Scientist: The target is a DNA binding protein from Barbavirus, possibly just one domain of it: MTKNIRREDWESLKPTIHGWGVVDVNYNTGVTVTIQGKSKLVWTCPYYADWRSMIRRCFGNDPSGSCSSYVGCEIFKEWQYLSNFIKWVDSQPNRDWKNSQLDKDLLGNGKLYSPETCVYISCKINTFMLDSKRSRGSLLIGVCFHSGASKENPYASKCSNPFTNKTEYISLFPTELEAHLAWKAKKHEHALKLADLQDDPRVAEALRTRYL

The starting design is a 70-residue minibinder: MRQKPLQQQLIEVIRYLIEKLSKAGVSSDEMREEIEDPLDDGDLPIQKALELLERLGEKSPRVKVRFSRF

Backbone model:
Amino acid sequence: MTKNIRREDWESLKPTIHGWGVVDVNYNTGVTVTIQGKSKLVWTCPYYADWRSMIRRCFGNDPSGSCSSYVGCEIFKEWQYLSNFIKWVDSQPNRDWKNSQLDKDLLGNGKLYSPETCVYISCKINTFMLDSKRSRGSLLIGVCFHSGASKENPYASKCSNPFTNKTEYISLFPTELEAHLAWKAKKHEHALKLADLQDDPRVAEALRTRYL
Amino acid sequence: MRQKPLQQQLIEVIRYLIEKLSKAGVSSDEMREEIEDPLDDGDLPIQKALELLERLGEKSPRVKVRFSRF
């Protein structure tokens, strides 16, 4: 049966989201309740939420959004239409995608949302990989300097355990590099365990190779 | 895994809306007869249930139900 074209043209249809996205599906994208002039969005379609957020990040004019890593980010042309994005999401091997986040960084260079660069990963995996990107000090990731611990081995190594959510102390080392390599070895050990739990073999392989 | 199919999510929204309309004075017997029972029996499409709830909300001075687009 032909979809209700009158419905798609009817009301509230914004043919472009942030000047680009088109809602071309014939069902609700959200439900709002207004009580005494105060509105609350009580439900949003999960496909629509992810799709709209992706477009906002790439094409929106929100300087207070996420980090500047979205500058120059592009989206696969067919995902201009929500229906095409939905088809792709339904084809994904991660069956718990609702509790996962759409990610473009694990399989790609962080500048393209596409079927080949996108994957749904859990918040746990996203946090696990974000820790390796958060080093802001002069020391390498996983390393801190212990001025009072040992004069011969002043560099401590530690790594967060994604299964216990606790930071695990590894050892003290004479150099920053040795401490960092110890962190990397422990990180790799954790990544292998996470990989064994993944439904998506692309995520599993990326985890197994990321910290070699 | 998909924890809840889209239809199940919308059914939960419908039950939430029924609760809000009941507290706003819409007849619980009317909503049961026109929405809940036909929905449970499979005689009422989810889209029609949402449309009926929107119309019933228009009768209430305190609660309005709106759904986005289409």

Every structure and binding effect here is computed, not measured.

In the binder's third helix, E51 has no lasting target contact. Hypothetically, would E51W make binding worse or better?

Colleague: Worse, by prediction. The mutant finds no reliable placement, which the contacts don't explain. The starting design remains our reference, the best so far.

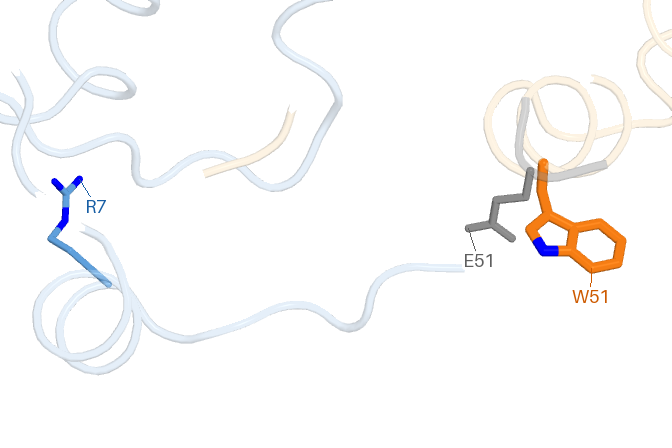
E51W near target R7, with the old side chain gray, the new one orange and target residues blue. The close-ups each come from a single predicted structure, whose polar contacts are dashed; the discussion ignores those that don't recur across predictions.

Scientist: R2, in the first helix, forms a salt bridge with target D90 and leans on target W97. After R2S, is binding more or less avid?

Colleague: Apparently neither; predicted binding is about unchanged. Serine hydrogen-bonds to D90, and binder L6 gains contact with target Y47, perhaps compensating. We keep R2.

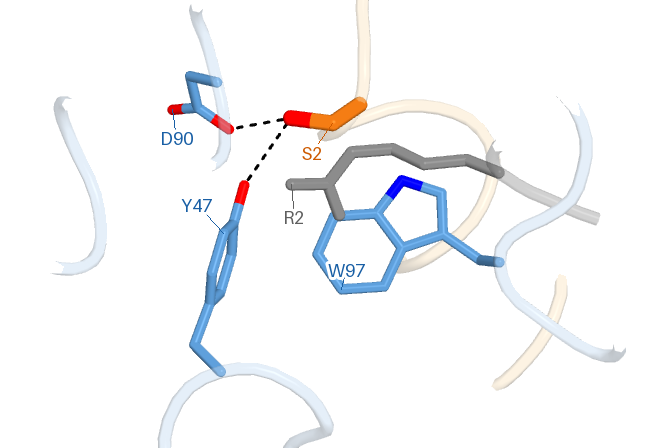
R2S with target Y47, D90 and W97, the old binder laid onto the new pose.

Scientist: Should I order Q47F/V65A/F67A/R69K? Q47 hydrogen-bonds to target N28, and F67, in the binder's strand, rests against target N28 and V31. V65 grazes target T32, and R69 grazes target Y27 and N28.

Colleague: Predicted binding drops, with no dependable pose, so the reference stays. Removing the ring at 67 could leave a hydrophobic gap, but no single substitution can be blamed.

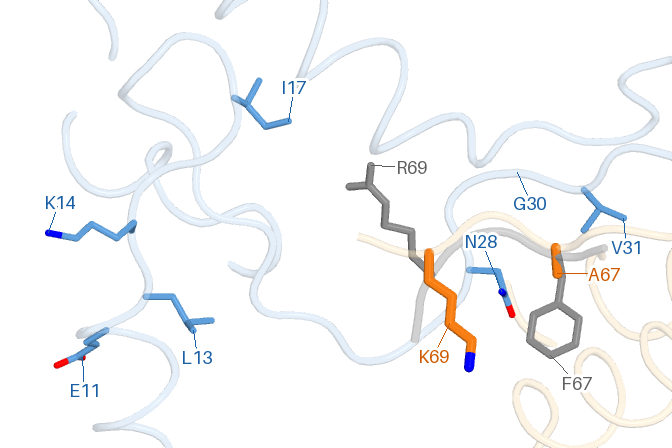
F67A/R69K with target residues including N28, G30 and V31.

Scientist: V13, in the first helix, nestles against target V31 and W43. Would V13I make the binder better?

Colleague: Probably not; the prediction is worse and the placement uncertain. The site may lack room for another carbon, so valine stays.

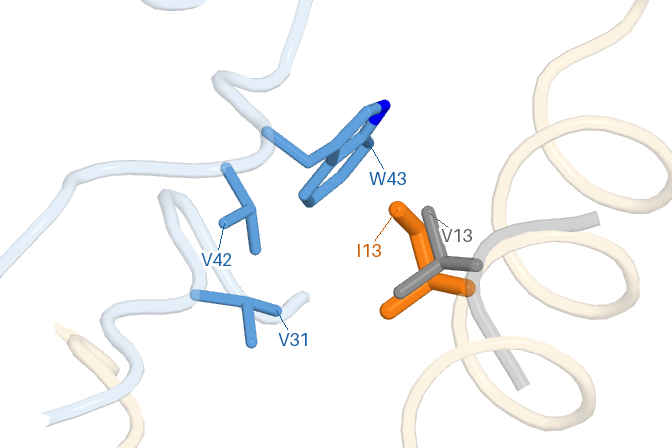
V13I with target V31, V42 and W43.

Scientist: The terminal F70 lies against target V23, V25 and N26. Would F70W weaken or strengthen binding?

Colleague: Weaken it, as modelled, and no convincing pose emerges. The larger indole may not fit where the phenyl ring does. We keep F70.

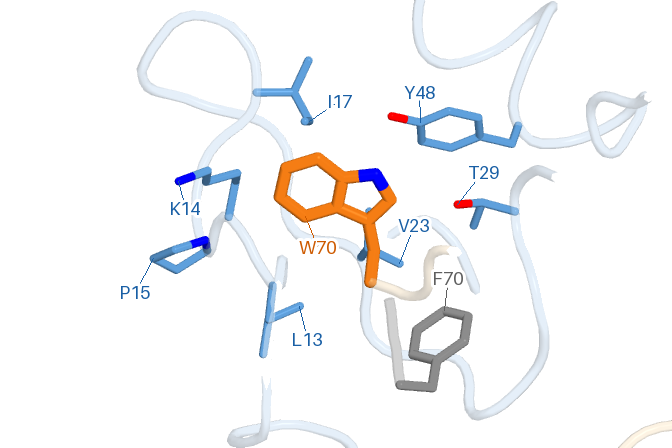
F70W laid onto the earlier pose, with target residues including V23, T29 and Y48.

Scientist: R2 touches target D90 and W97, while R62 and S68 pair backbone to backbone with target Q36 and G30, respectively. Does R2S/R62E/S68T bind more or less avidly?

Colleague: Neither, the predictions suggest, so the reference stands. The pose shifts: S2 makes a backbone hydrogen bond to target W97, which binder P5 now touches, and T68 adds bonds to target T29. E62 keeps the Q36 pairing, plausibly because backbone bonds need no particular side chain.

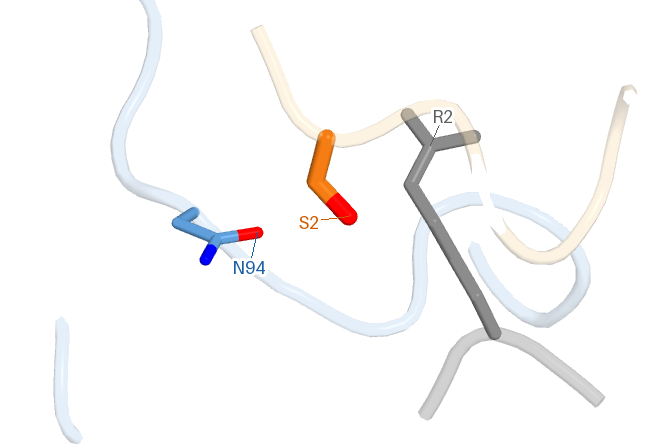
R2S with target N94, the old binder laid onto the new pose.

Scientist: Back to V13, against target V31 and W43. If I order V13A, should I expect better or worse binding?

Colleague: Worse; predicted binding falls, without a settled pose. Alanine probably underfills the space that isoleucine crowds, so we retain valine.

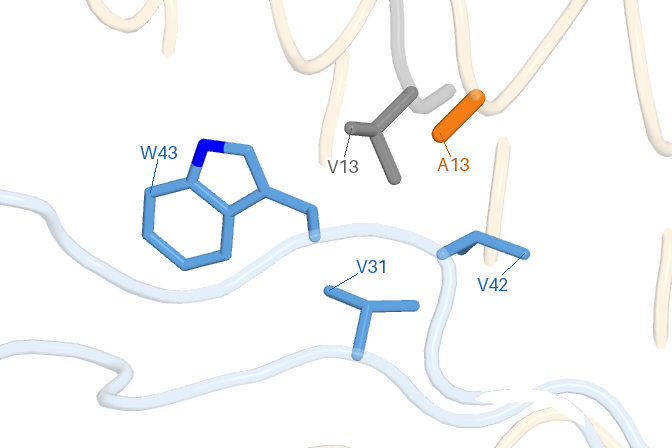
V13A with target V31, V42 and W43.

Scientist: Would K20E/E33R/F67L make the binder better? K20 and E33, in the first and second helices, lack steady contacts, and F67 meets target N28 and V31.

Colleague: Probably, yes; it is predicted to improve and becomes the reference. E20 rests against target I35, L67 keeps phenylalanine's partners, and R33 makes no stable contact. Binder R2 loses target W97. The added contact or leucine's fit may help, but their effects can't be separated.

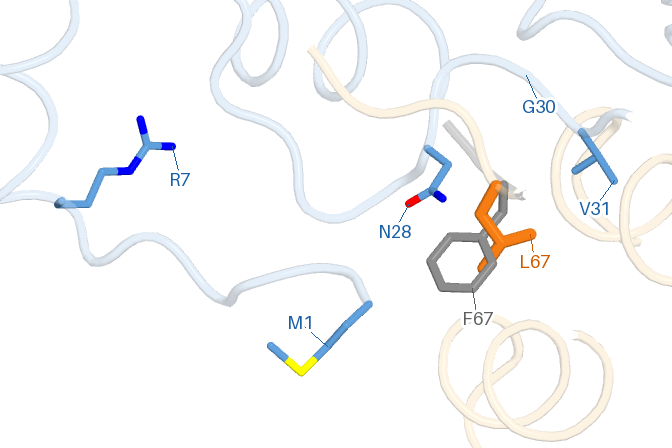
F67L with target residues including N28, G30 and V31.

Scientist: In this reference, Q47 in the third helix only brushes target N26, Y27 and N28. Would Q47N make binding worse or better?

Colleague: Far worse, by prediction, with no credible pose. Such light contacts hardly explain a loss that large. Q47 stays.

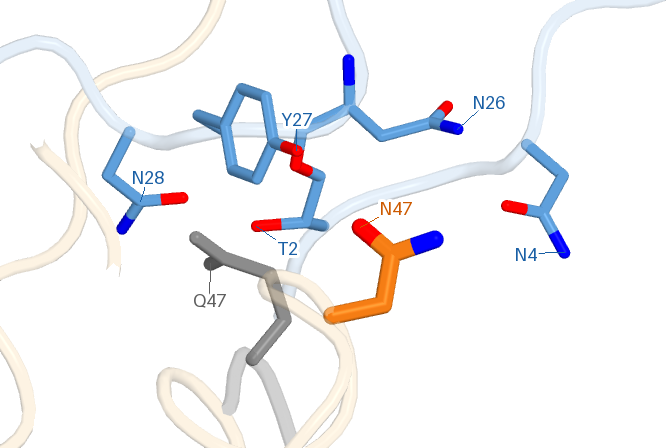
Q47N laid onto the earlier pose, with target residues including N26, Y27 and N28.

Scientist: Q8 and E54 have no persistent contacts, while S68 makes backbone hydrogen bonds with target N28, T29 and G30. After Q8M/E54F/S68Y, is binding more or less avid?

Colleague: Less avid, the modelling suggests, so we keep the reference. M8 and F54 find no steady partner; Y68 keeps those bonds and adds target T32. The pose shifts, bringing binder Q3, V13 and Y16 to target K98, V42 and K40, respectively. These gains leave the decline unexplained.

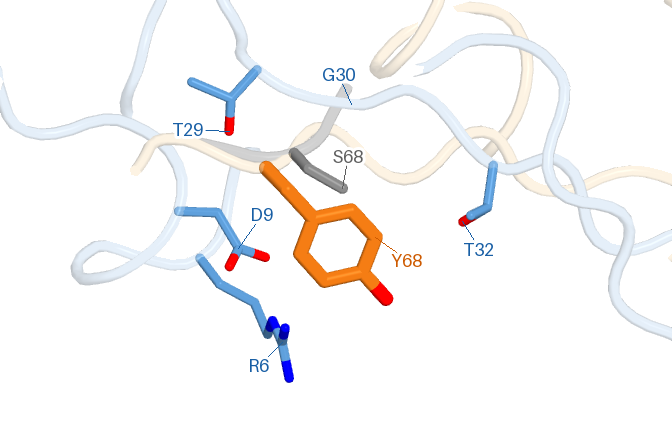
S68Y with target residues including T29, G30 and T32.

Scientist: E54, in the third helix, has no regular target partner. Is E54W worth ordering?

Colleague: Its predicted binding is about the same, so it isn't adopted. Tryptophan makes no lasting contact either, suggesting this position lies outside the interface.

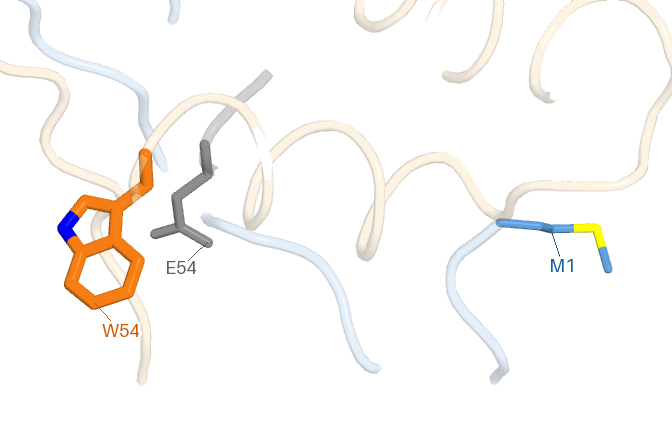
E54W near target M1.

Scientist: Would Q8E/E51Q/K64E improve the binder? Q8 and E51 lack stable contacts, and K64, in the strand, pairs its backbone with target T34.

Colleague: Probably not; the prediction is far worse, with no trustworthy pose, so it is dropped. Reversing the charge at 64 might disturb the strand's surroundings, but nothing isolates that substitution.

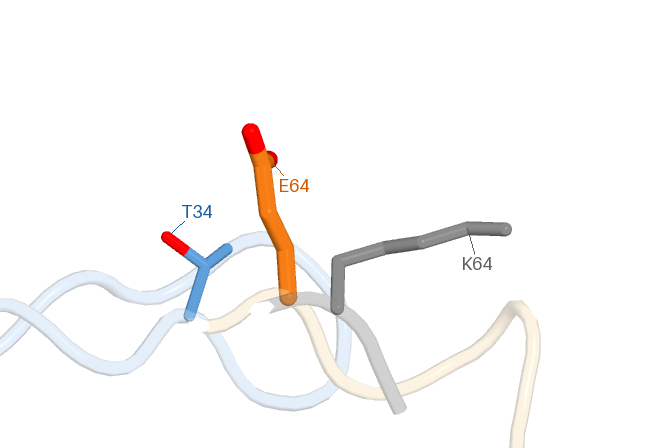
K64E with target T34.

Scientist: S68 bonds through its backbone to target N28, T29 and G30, and sits against G30. Would S68T alone make binding worse or better?

Colleague: Better, as computed, making it the reference. T68 keeps the T29 and G30 contacts, though not the N28 bond. Branched threonine favors strand geometry and may steady the pairing. Its earlier, neutral showing came with other substitutions in a different background.

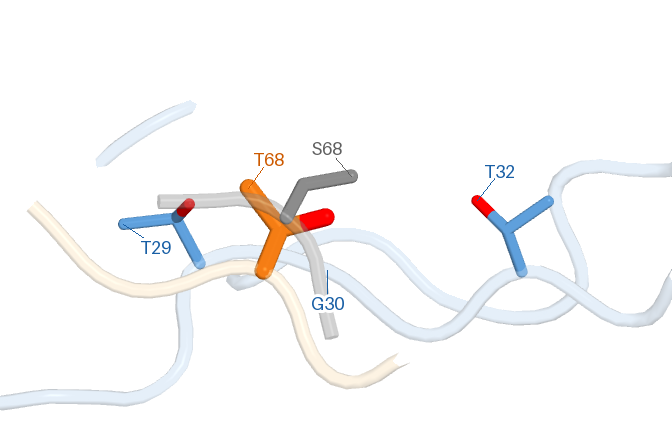
S68T with target T29, G30 and T32.

Scientist: Q47 now hydrogen-bonds to target N28. With Q47N here, is binding more or less avid?

Colleague: Much less avid, again a prediction without a secure pose. Asparagine has the same amide on a shorter arm, so reach may matter, although it also fared badly when that bond was absent. It also suits helices less well. Q47 stays.

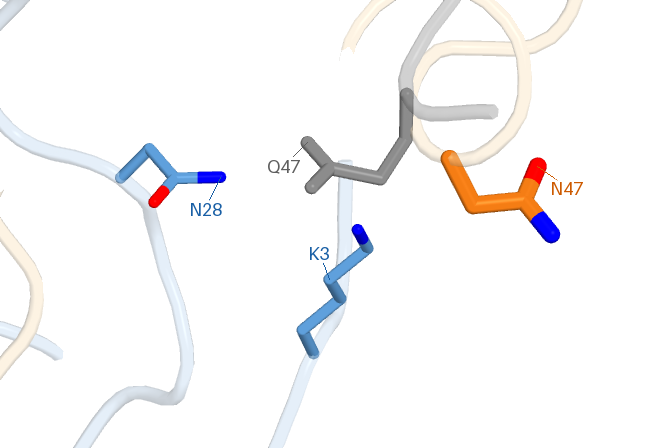
Q47N with target K3 and N28.

Scientist: P5, early in the first helix, touches target W97. If I order P5E, is binding better or worse?

Colleague: Neither; predicted binding is similar, so the reference holds. Glutamate also lies against W97, presumably through its aliphatic stem, while binder R69 loses its hydrogen bond to target N28.

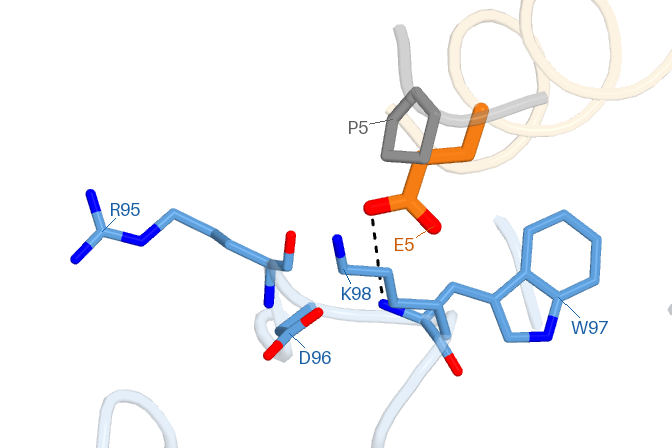
P5E with target R95, D96, W97 and K98.

Scientist: Would Q9M/L10K/E20D make the binder better? Q9 hydrogen-bonds to target W43, L10 presses against that same ring, and E20 touches target I35.

Colleague: Probably not; it is predicted to be far worse and has no reliable placement, so we discard it. Methionine gives up the amide, lysine brings charge to a hydrophobic contact, and aspartate shortens the reach toward I35. Any of these could contribute.

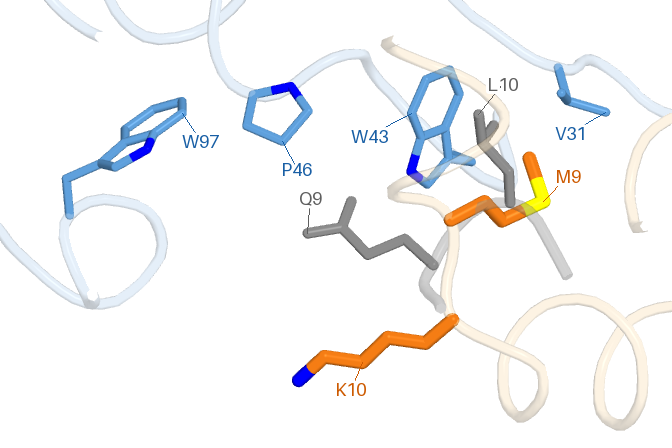
Q9M/L10K with target V31, W43, P46 and W97.

Scientist: P5 touches target W97, L50 in the third helix skims target N28, E54 has no steady partner, and R69 hydrogen-bonds to N28. Would P5E/L50F/E54R/R69H make binding worse or better?

Colleague: Better, by prediction, and it becomes the reference. F50 fits against target Y27, N28 and W43, and E5 meets target W97 and K98. R54 has no lasting contact, and H69 only grazes the target's N26–N28 loop. Elsewhere, binder R2 bonds to the backbone of target Q92 and N94, and binder L17 gains target V33. Binder V13, Y16 and Q47 lose their contacts with target V31, V42 and N28, respectively. Aromatic packing by F50 is a plausible cause, especially as P5E alone was neutral, but it is never tried separately.

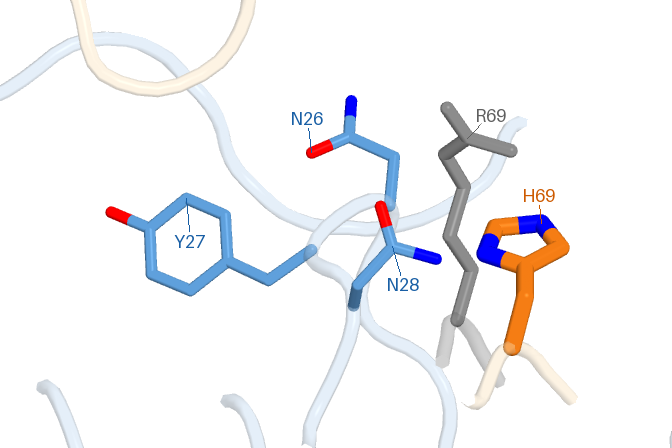
R69H with target N26, Y27 and N28.

Scientist: L6, in the first helix, sits against target W43 and P46. After L6V, is binding more or less avid?

Colleague: More avid, the predictions indicate, so valine is carried forward. It keeps both partners and adds target Y47. Binder R2 trades its Q92 and N94 bonds for contact with target P46, a salt bridge to target D50 and a hydrogen bond to target Y120, while binder E5 loses target K98. The smaller side chain may let this end of the helix settle closer.

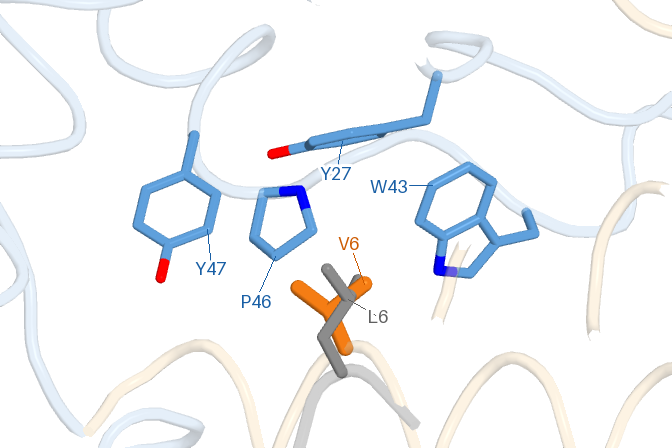
L6V with target Y27, W43, P46 and Y47.

Scientist: Which design comes out best overall?

Colleague: That last mutant, carrying P5E/L6V/K20E/E33R/L50F/E54R/F67L/S68T/R69H. It is predicted to bind far better than the start, with a confidently modelled interface: MRQKEVQQQLIEVIRYLIEELSKAGVSSDEMRREIEDPLDDGDLPIQKAFELLRRLGEKSPRVKVRLTHF

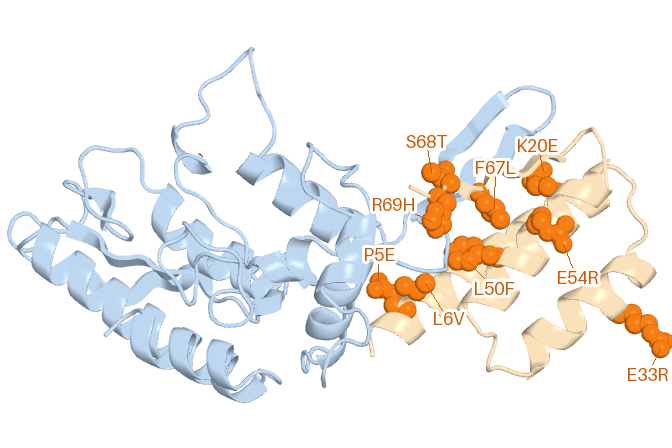
The final complex, with the target pale blue, the binder pale orange and side chains that differ from the start as orange spheres.

Scientist: So what does this target want from a binder?

Colleague: The predictions favor well-fitted side chains around target W43: valine at binder positions 6 and 13, leucine at 10, a hydrogen-bonding glutamine at 9 and phenylalanine at 50, which also meets target Y27. Of these, only the valines are tested singly. Binder R2 and Q3 supply polar contacts to target D50, Y120, Y47 and D90, while L17 and E20 cover target V33 and I35.

They also favor a strand pairing with target T29 through Q36, using the backbones of binder residues 62, 64, 66 and 68. Threonine suits 68, with leucine at 67 against target V31 and phenylalanine at 70 against target V23 and Y48. Glutamine is worth keeping at 47, beside the target's N26–N28 loop.

The predictions argue against asparagine at 47, isoleucine or alanine at 13, and tryptophan at 51 or 70. The combinations that put lysine at 10, glutamate at 64 or alanine at 67 also call for caution, though none of those substitutions is isolated.